Mutational analysis of a minibinder against a bacterial MaoC-like domain-containing protein

The starting design is an 89-residue helical minibinder that lays its first helix across strands and an adjoining loop of a bacterial MaoC-like domain-containing protein.

Target sequence: MTQLRSFADLEVGEVLELPFRINREQHEAFAALAGDHSLVHSDPEWAHSRGFDDVIVYGGVLLAKLSHLLGMHMPGGLGVSARWEIDYHAPLYLEEAALLVGELERKSEATRTVKIKYRIHAGERLIASGVARSLVLDDTLDDRAP

Starting design: NENESERSKILFKIEDAGDLLLKMAKKLSKGGDIDDDDVEKFKKLLQNNYPEVVEANLKILERLLKQGIINPEQYKKLYKIIMDAVKEQ

Along helix 1, binder Ser8, Leu11, Phe12 and Glu15 meet target Arg106 and Arg133, while binder Asp19, Leu22 and Lys26 meet the target stretch from Ser108 to Ala110. The binder's N-terminal loop and helix 3 add peripheral contacts. All structures are computed, and every effect on binding is a judgment from a model's assessment of the interface, not a measurement. Each variant is made from, and compared with, the best design so far, called the parent.

1. R7E reverses the charge of binder Arg7, which rests against the similarly charged target Arg83. The predicted effect on binding is null, and the parent stays. Glu7 still lies against that arginine but forms no salt bridge, so the apparent repulsion seems to cost little.

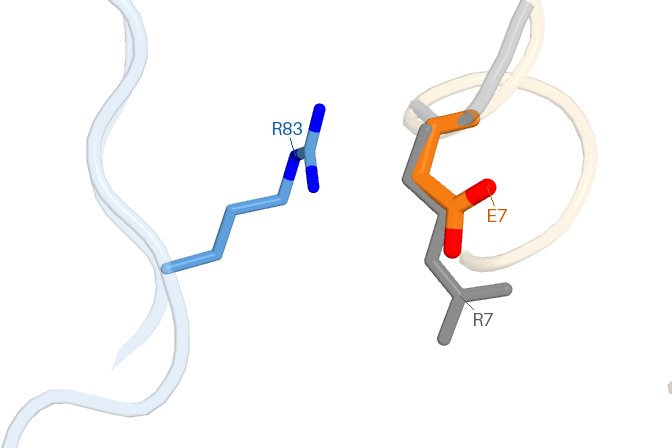
R7E beside target Arg83, with the old side chain in gray, the new one in orange and target residues in blue. Each close-up shows one of several predicted models, with close polar atoms joined by dashes; the discussion ignores those that don't recur across predictions.

2. S8E replaces binder Ser8, which hydrogen-bonds to target Arg133. The variant is expected to bind about as tightly and is not kept. Glu8 forms salt bridges with target Lys115 and Arg133 and touches target Val131, but its closeness to target Glu85 may offset these gains.

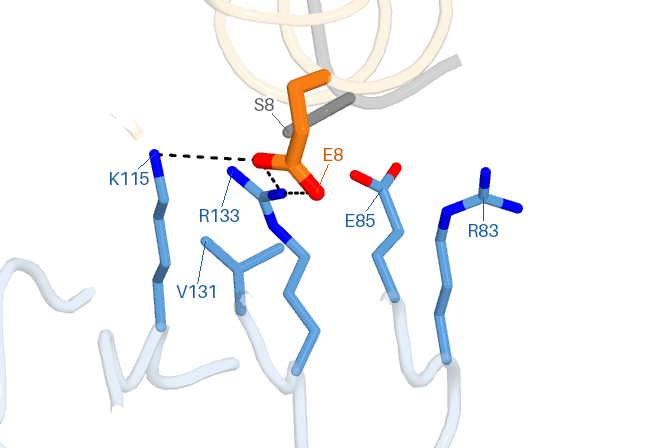
S8E with target Arg83, Glu85, Lys115, Val131 and Arg133.

3. L11I alters binder Leu11, which lies against target Arg133. Predicted affinity falls, and leucine stays. Ile11 touches the same arginine, so the contacts do not explain the loss; a β-branched side chain may suit the helix less well.

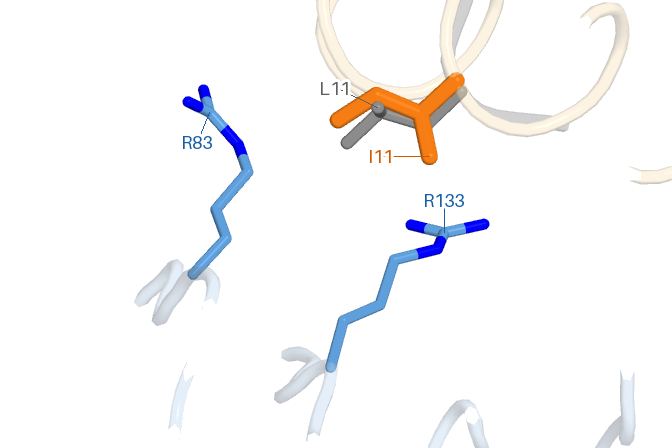
L11I with target Arg83 and Arg133.

4. E4Y, R7P and Y79R are made together. Binder Glu4 pairs with target Lys115 near target Glu105, binder Arg7 touches target Arg83, and binder Tyr79 in helix 4 has no stable contact. The computed verdict is strongly unfavorable, and the variant is dropped. It cannot be placed reliably on the target. Loss of the salt bridge or a disturbed fold could be responsible, but no single mutation can be blamed.

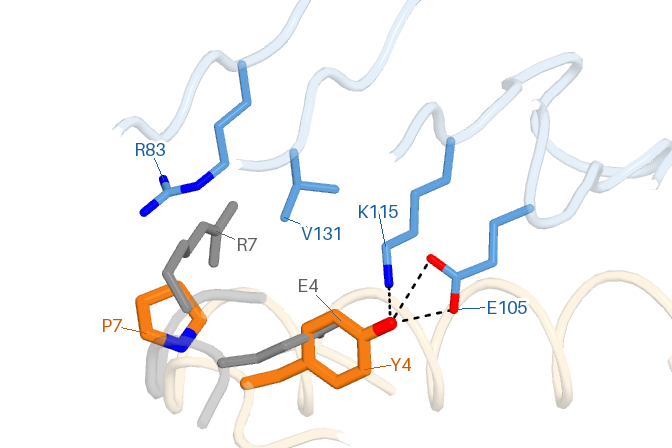
E4Y and R7P with target Arg83, Glu105, Lys115 and Val131.

5. L11P puts proline where binder Leu11 meets target Arg133. The predicted effect on binding is strongly unfavorable, and the parent stays. No dependable bound arrangement emerges, probably because proline, lacking a backbone amide hydrogen, disrupts the main interface helix.

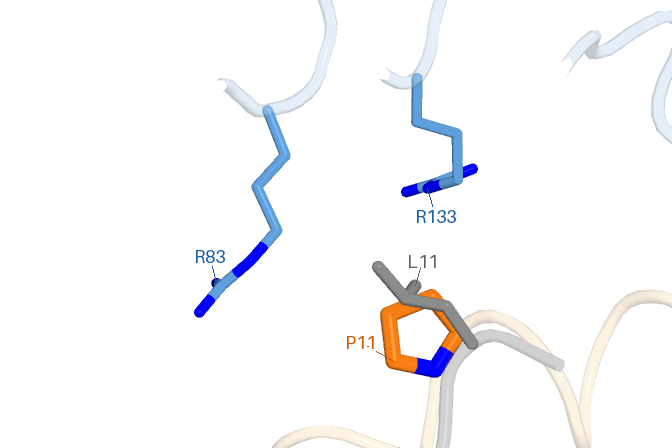
L11P with target Arg83 and Arg133.

6. G18Q adds a side chain at binder Gly18, which grazes target Ala110. The variant is expected to bind far less tightly and is discarded. Its position on the target becomes uncertain, suggesting that the helix passes too close to the target loop to accommodate glutamine.

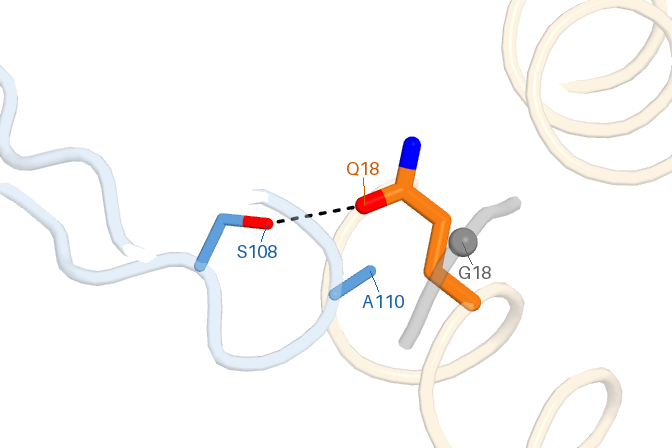
G18Q with target Ser108 and Ala110.

7. Q67Y replaces binder Gln67 in helix 3, which touches and hydrogen-bonds to target Asp142. Predicted affinity is retained, and the parent stays. Tyr67 only brushes target Arg144, Ala145 and Pro146, so the original hydrogen bond appears dispensable.

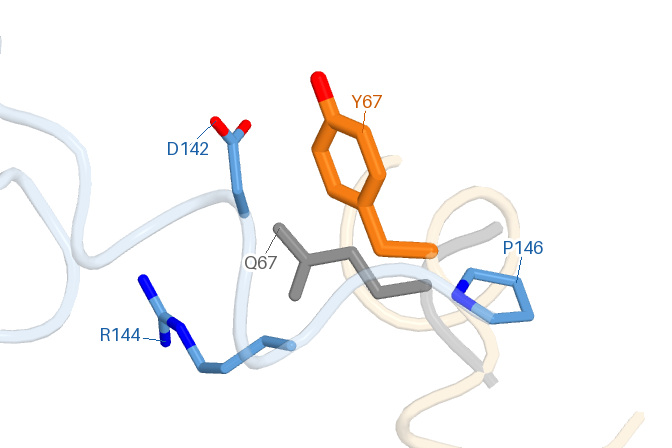
Q67Y with target Asp142, Arg144 and Pro146.

8. L22H changes binder Leu22, which rests on target Glu109 and Ala110. The computed verdict on binding is unfavorable, and leucine stays. His22 scarcely reaches either residue, and the salt bridge from binder Lys26 to target Glu109 is also lost. Leucine's nonpolar side chain probably seats this end of the helix better than a polar ring does.

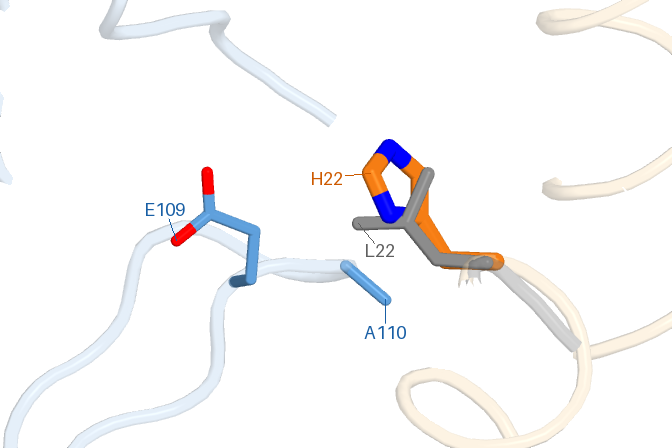
L22H with target Glu109 and Ala110.

9. G18Y, L22Y and Q67H alter two binder residues facing target Ala110 and one bonded to target Asp142. Their predicted effect is strongly unfavorable, and none is kept. The complex has no reliable geometry. Crowding at binder position 18 would agree with G18Q, although the other mutations may contribute.

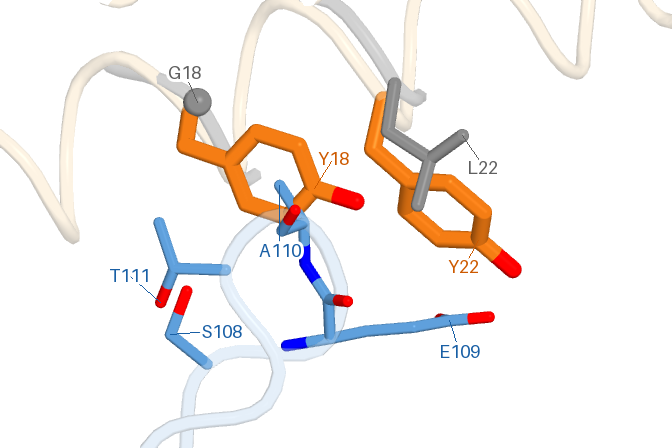
L22Y and G18Y, overlaid on the parent's pose, with target Ser108, Glu109, Ala110 and Thr111.

10. S8E, E15D and K26R all lie in helix 1. Binder Ser8 hydrogen-bonds to target Arg133, and binder Lys26 pairs with target Glu109. Binder Glu15 bridges target Arg106 and Arg133, touches target Ser108 and hydrogen-bonds to target Thr113. The variant is expected to bind more tightly and becomes the parent. Glu8 pairs with target Lys115 and touches target Val131. The shorter Asp15 keeps both salt bridges and moves its hydrogen bond to target Thr111, while Arg26 reaches target Asp143 as well as Glu109. Since S8E alone is neutral, the gain probably involves E15D, K26R or the combination.

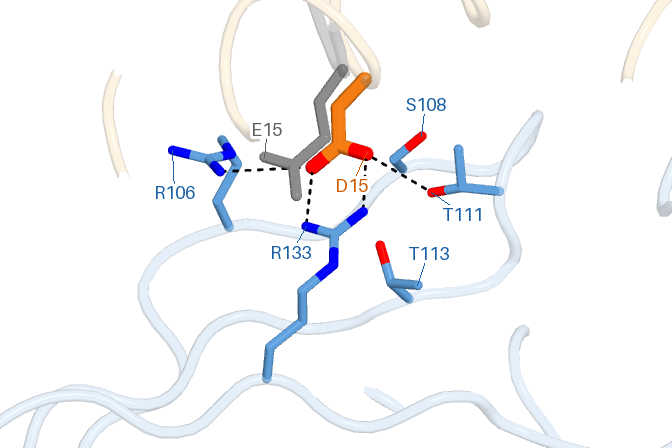
E15D with target Arg106, Ser108, Thr111, Thr113 and Arg133.

11. V39L enlarges binder Val39 in helix 2, which has no persistent target contact. Predicted affinity is about the same, and the mutation is not kept. Leu39 also stays off the interface, which probably explains the result.

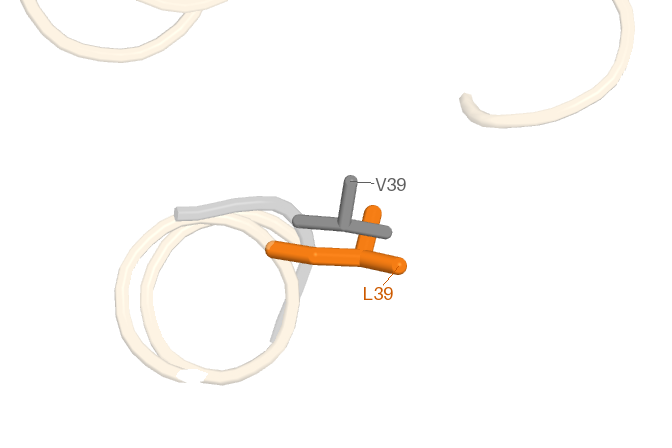
V39L, with no target residue near enough to be drawn.

12. F12W enlarges the ring of binder Phe12, which lies against target Arg106. The computed verdict is neutral, and the parent stays. Trp12 touches target Lys115 as well as Arg106, but more aromatic surface seems to add little among these basic side chains.

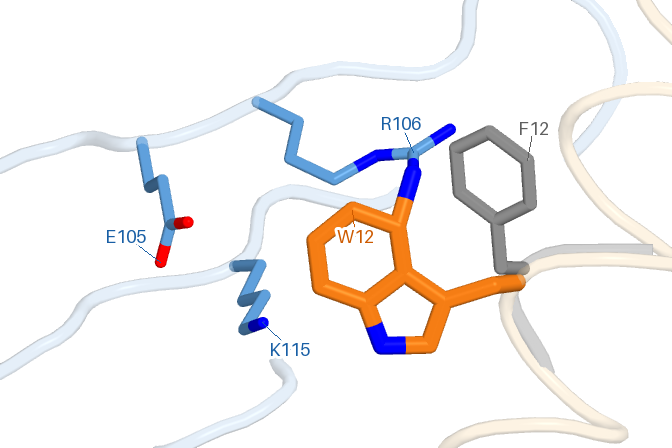
F12W with target Glu105, Arg106 and Lys115.

13. D15T, I60M and L64I are combined. Binder Asp15 bridges target Arg106 and Arg133; in helix 3, binder Ile60 rests on target Ala110 and binder Leu64 grazes target Leu141. The predicted effect is strongly unfavorable, and the variant is dropped. No trustworthy placement is found. Removing the carboxylate between two arginines is a plausible cause, though it is not separated from the helix 3 mutations.

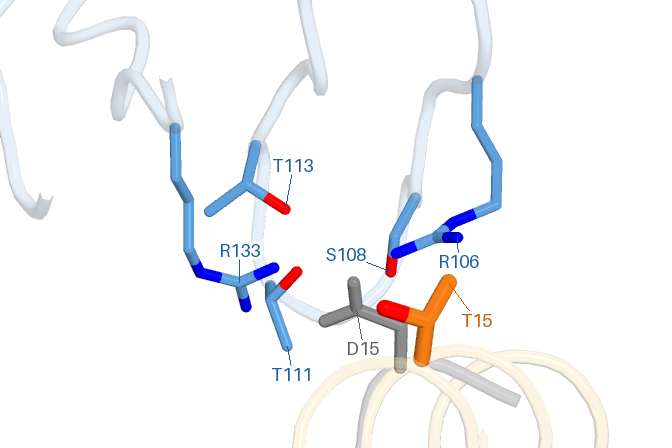
D15T, overlaid on the parent's pose, with target Arg106, Ser108, Thr111, Thr113 and Arg133.

14. D19S replaces binder Asp19, which hydrogen-bonds to target Ser108 and to the backbone of target Glu109 and Ala110. The variant is expected to bind far less tightly, and aspartate stays. This one mutation leaves the binder without a well-defined position. A carboxylate can accept several hydrogen bonds from a loop at once, an anchoring role that the shorter, neutral serine probably cannot fill.

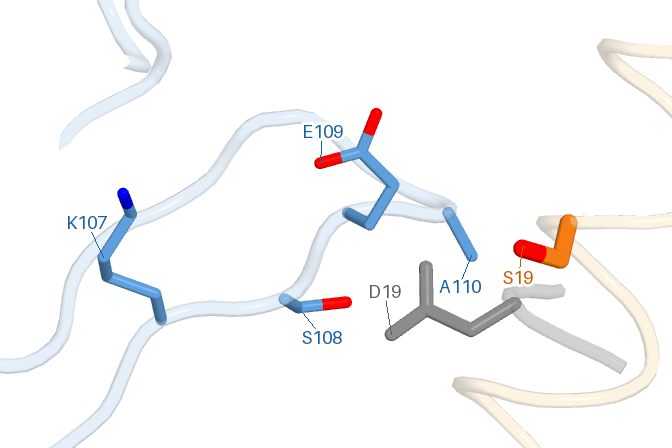
D19S with target Lys107, Ser108, Glu109 and Ala110.

15. E4Q, D15N and D19S neutralize three binder acids, which respectively engage target Lys115, target Arg106 and Arg133, and target Ser108 to Ala110. Predicted affinity drops sharply, and the parent stays. The docking is again uncertain. Because D19S alone has that effect, the variant says little about the other two mutations.

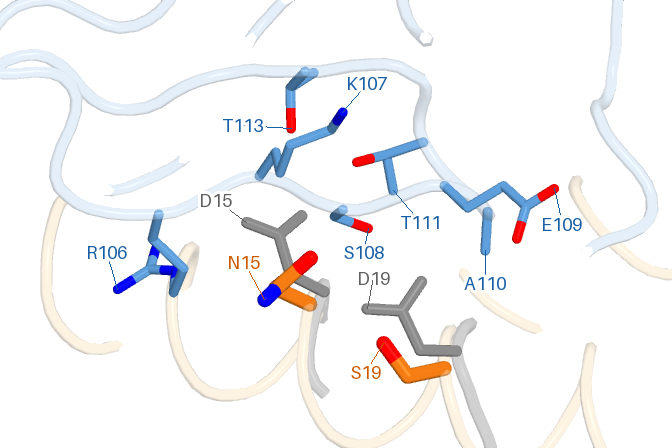
D15N and D19S with target residues Arg106 to Thr111 and Thr113.

16. E4D shortens binder Glu4, which pairs with target Lys115 close to the acidic target Glu105. The computed verdict is favorable, and the variant becomes the parent. Asp4 keeps the salt bridge without the close approach to target Glu105 in this structure. Reduced repulsion is a possible reason, though a tentative one for a loop residue.

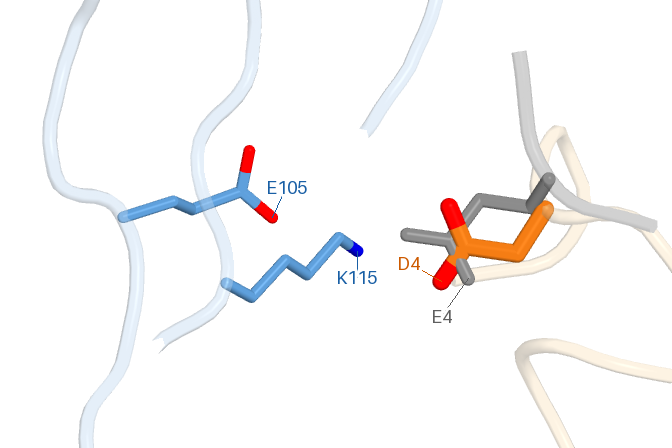
E4D with target Glu105 and Lys115.

17. D15E, R26H and L64I are made together. In this parent, binder Asp15 engages target Arg106, Ser108, Thr111 and Arg133, binder Arg26 pairs with target Glu109, and binder Leu64 has no stable contact. The predicted effect is unfavorable, and none is kept. Glu15 retains both salt bridges but returns its hydrogen bond to target Thr113, and neither His26 nor Ile64 holds a contact. Binder Glu8 gains a salt bridge to target Arg133. The lost ion pair at position 26 or the longer acid at 15 may outweigh that gain, but neither is tested alone.

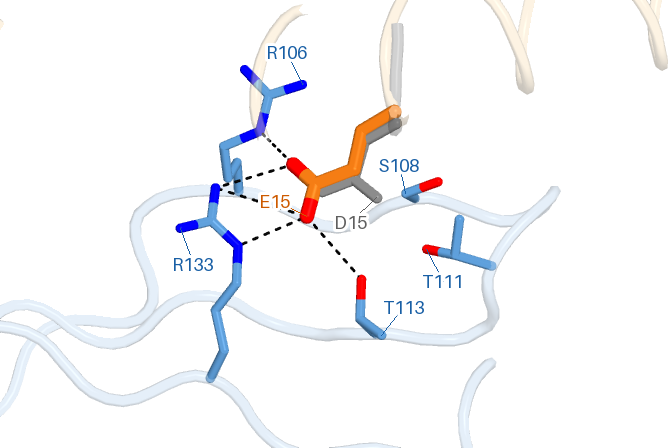
D15E with target Arg106, Ser108, Thr111, Thr113 and Arg133.

18. F12N puts a small amide where binder Phe12 lies against target Arg106. The variant is expected to bind more tightly and becomes the parent. Asn12 still touches that arginine, adds a backbone hydrogen bond with it, and hydrogen-bonds to target Arg106, Lys115 and Arg133. Binder Glu8 also gains salt bridges to target Arg83 and Arg133. A compact hydrogen-bond acceptor appears to suit this basic cluster better than either aromatic ring, and may leave room for neighboring charges to pair.

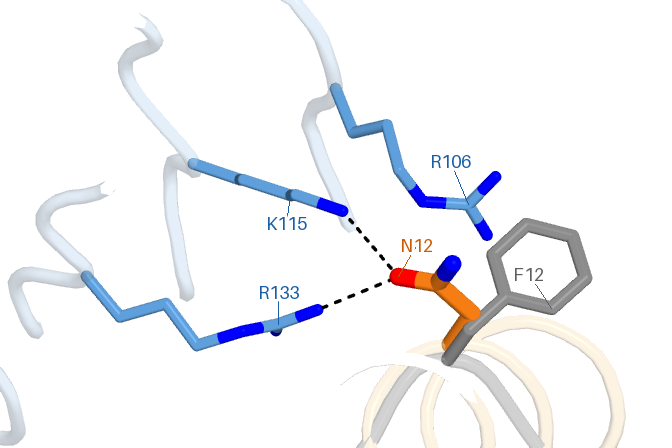
F12N with target Arg106, Lys115 and Arg133.

19. R7P, E40A and N48K change binder Arg7, which touches target Arg83, and binder Glu40 and Asn48, which lack steady contacts. Predicted affinity is retained, and the parent stays. Pro7 only skims target Arg83, and the other two positions remain off the interface. Proline is probably tolerated here, unlike at position 11, because it sits near the start of the helix. This points toward E4Y or Y79R as the problem in variant 4, although the parents differ.

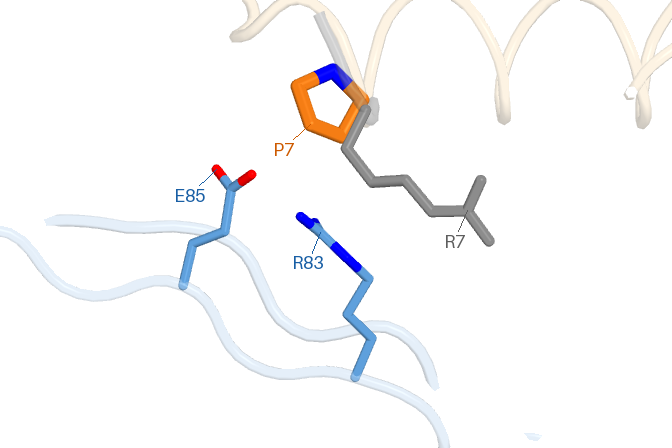
R7P with target Arg83 and Glu85.

The best design is variant 18, which carries E4D, S8E, F12N, E15D and K26R. It is predicted to bind far better than the starting design, and its interface is modelled with confidence.

Final design: NENDSEREKILNKIDDAGDLLLKMARKLSKGGDIDDDDVEKFKKLLQNNYPEVVEANLKILERLLKQGIINPEQYKKLYKIIMDAVKEQ

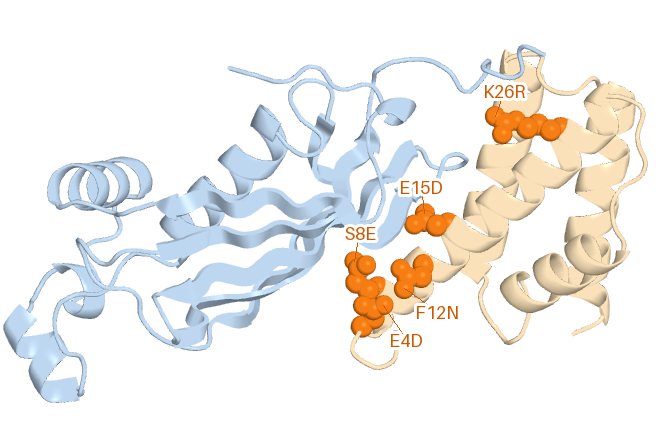
The final complex, with the target in pale blue, the binder in pale orange and side chains that differ from the start as orange spheres.

The predictions favor a helix that presents acidic and small polar side chains to the basic patch of target Arg83, Arg106, Lys115 and Arg133. Binder Glu8, Asn12 and Asp15 fill that role, with asparagine preferred over an aromatic ring at position 12. In the final structure, binder Asp15 pairs with target Arg133, while binder Asp16 takes up target Arg106. Aspartate is favored over glutamate at binder position 4, opposite target Lys115, although it too lies near target Glu105 in the final structure, which leaves the reason open.

Against target Ser108 to Ala110, the predictions favor binder Gly18 for close approach, Asp19 for hydrogen bonds and Leu22 for nonpolar packing. Binder Arg26, adopted only in combination, can span target Glu109 and Asp143, and binder position 11 does best as leucine against target Arg133. The changes to avoid are proline or isoleucine at binder position 11, bulk at 18, histidine at 22, loss of the carboxylate at 19 and, less certainly, loss of the one at 15. The mutations tried at binder positions 7, 39, 40, 48 and 67 offer no predicted gain.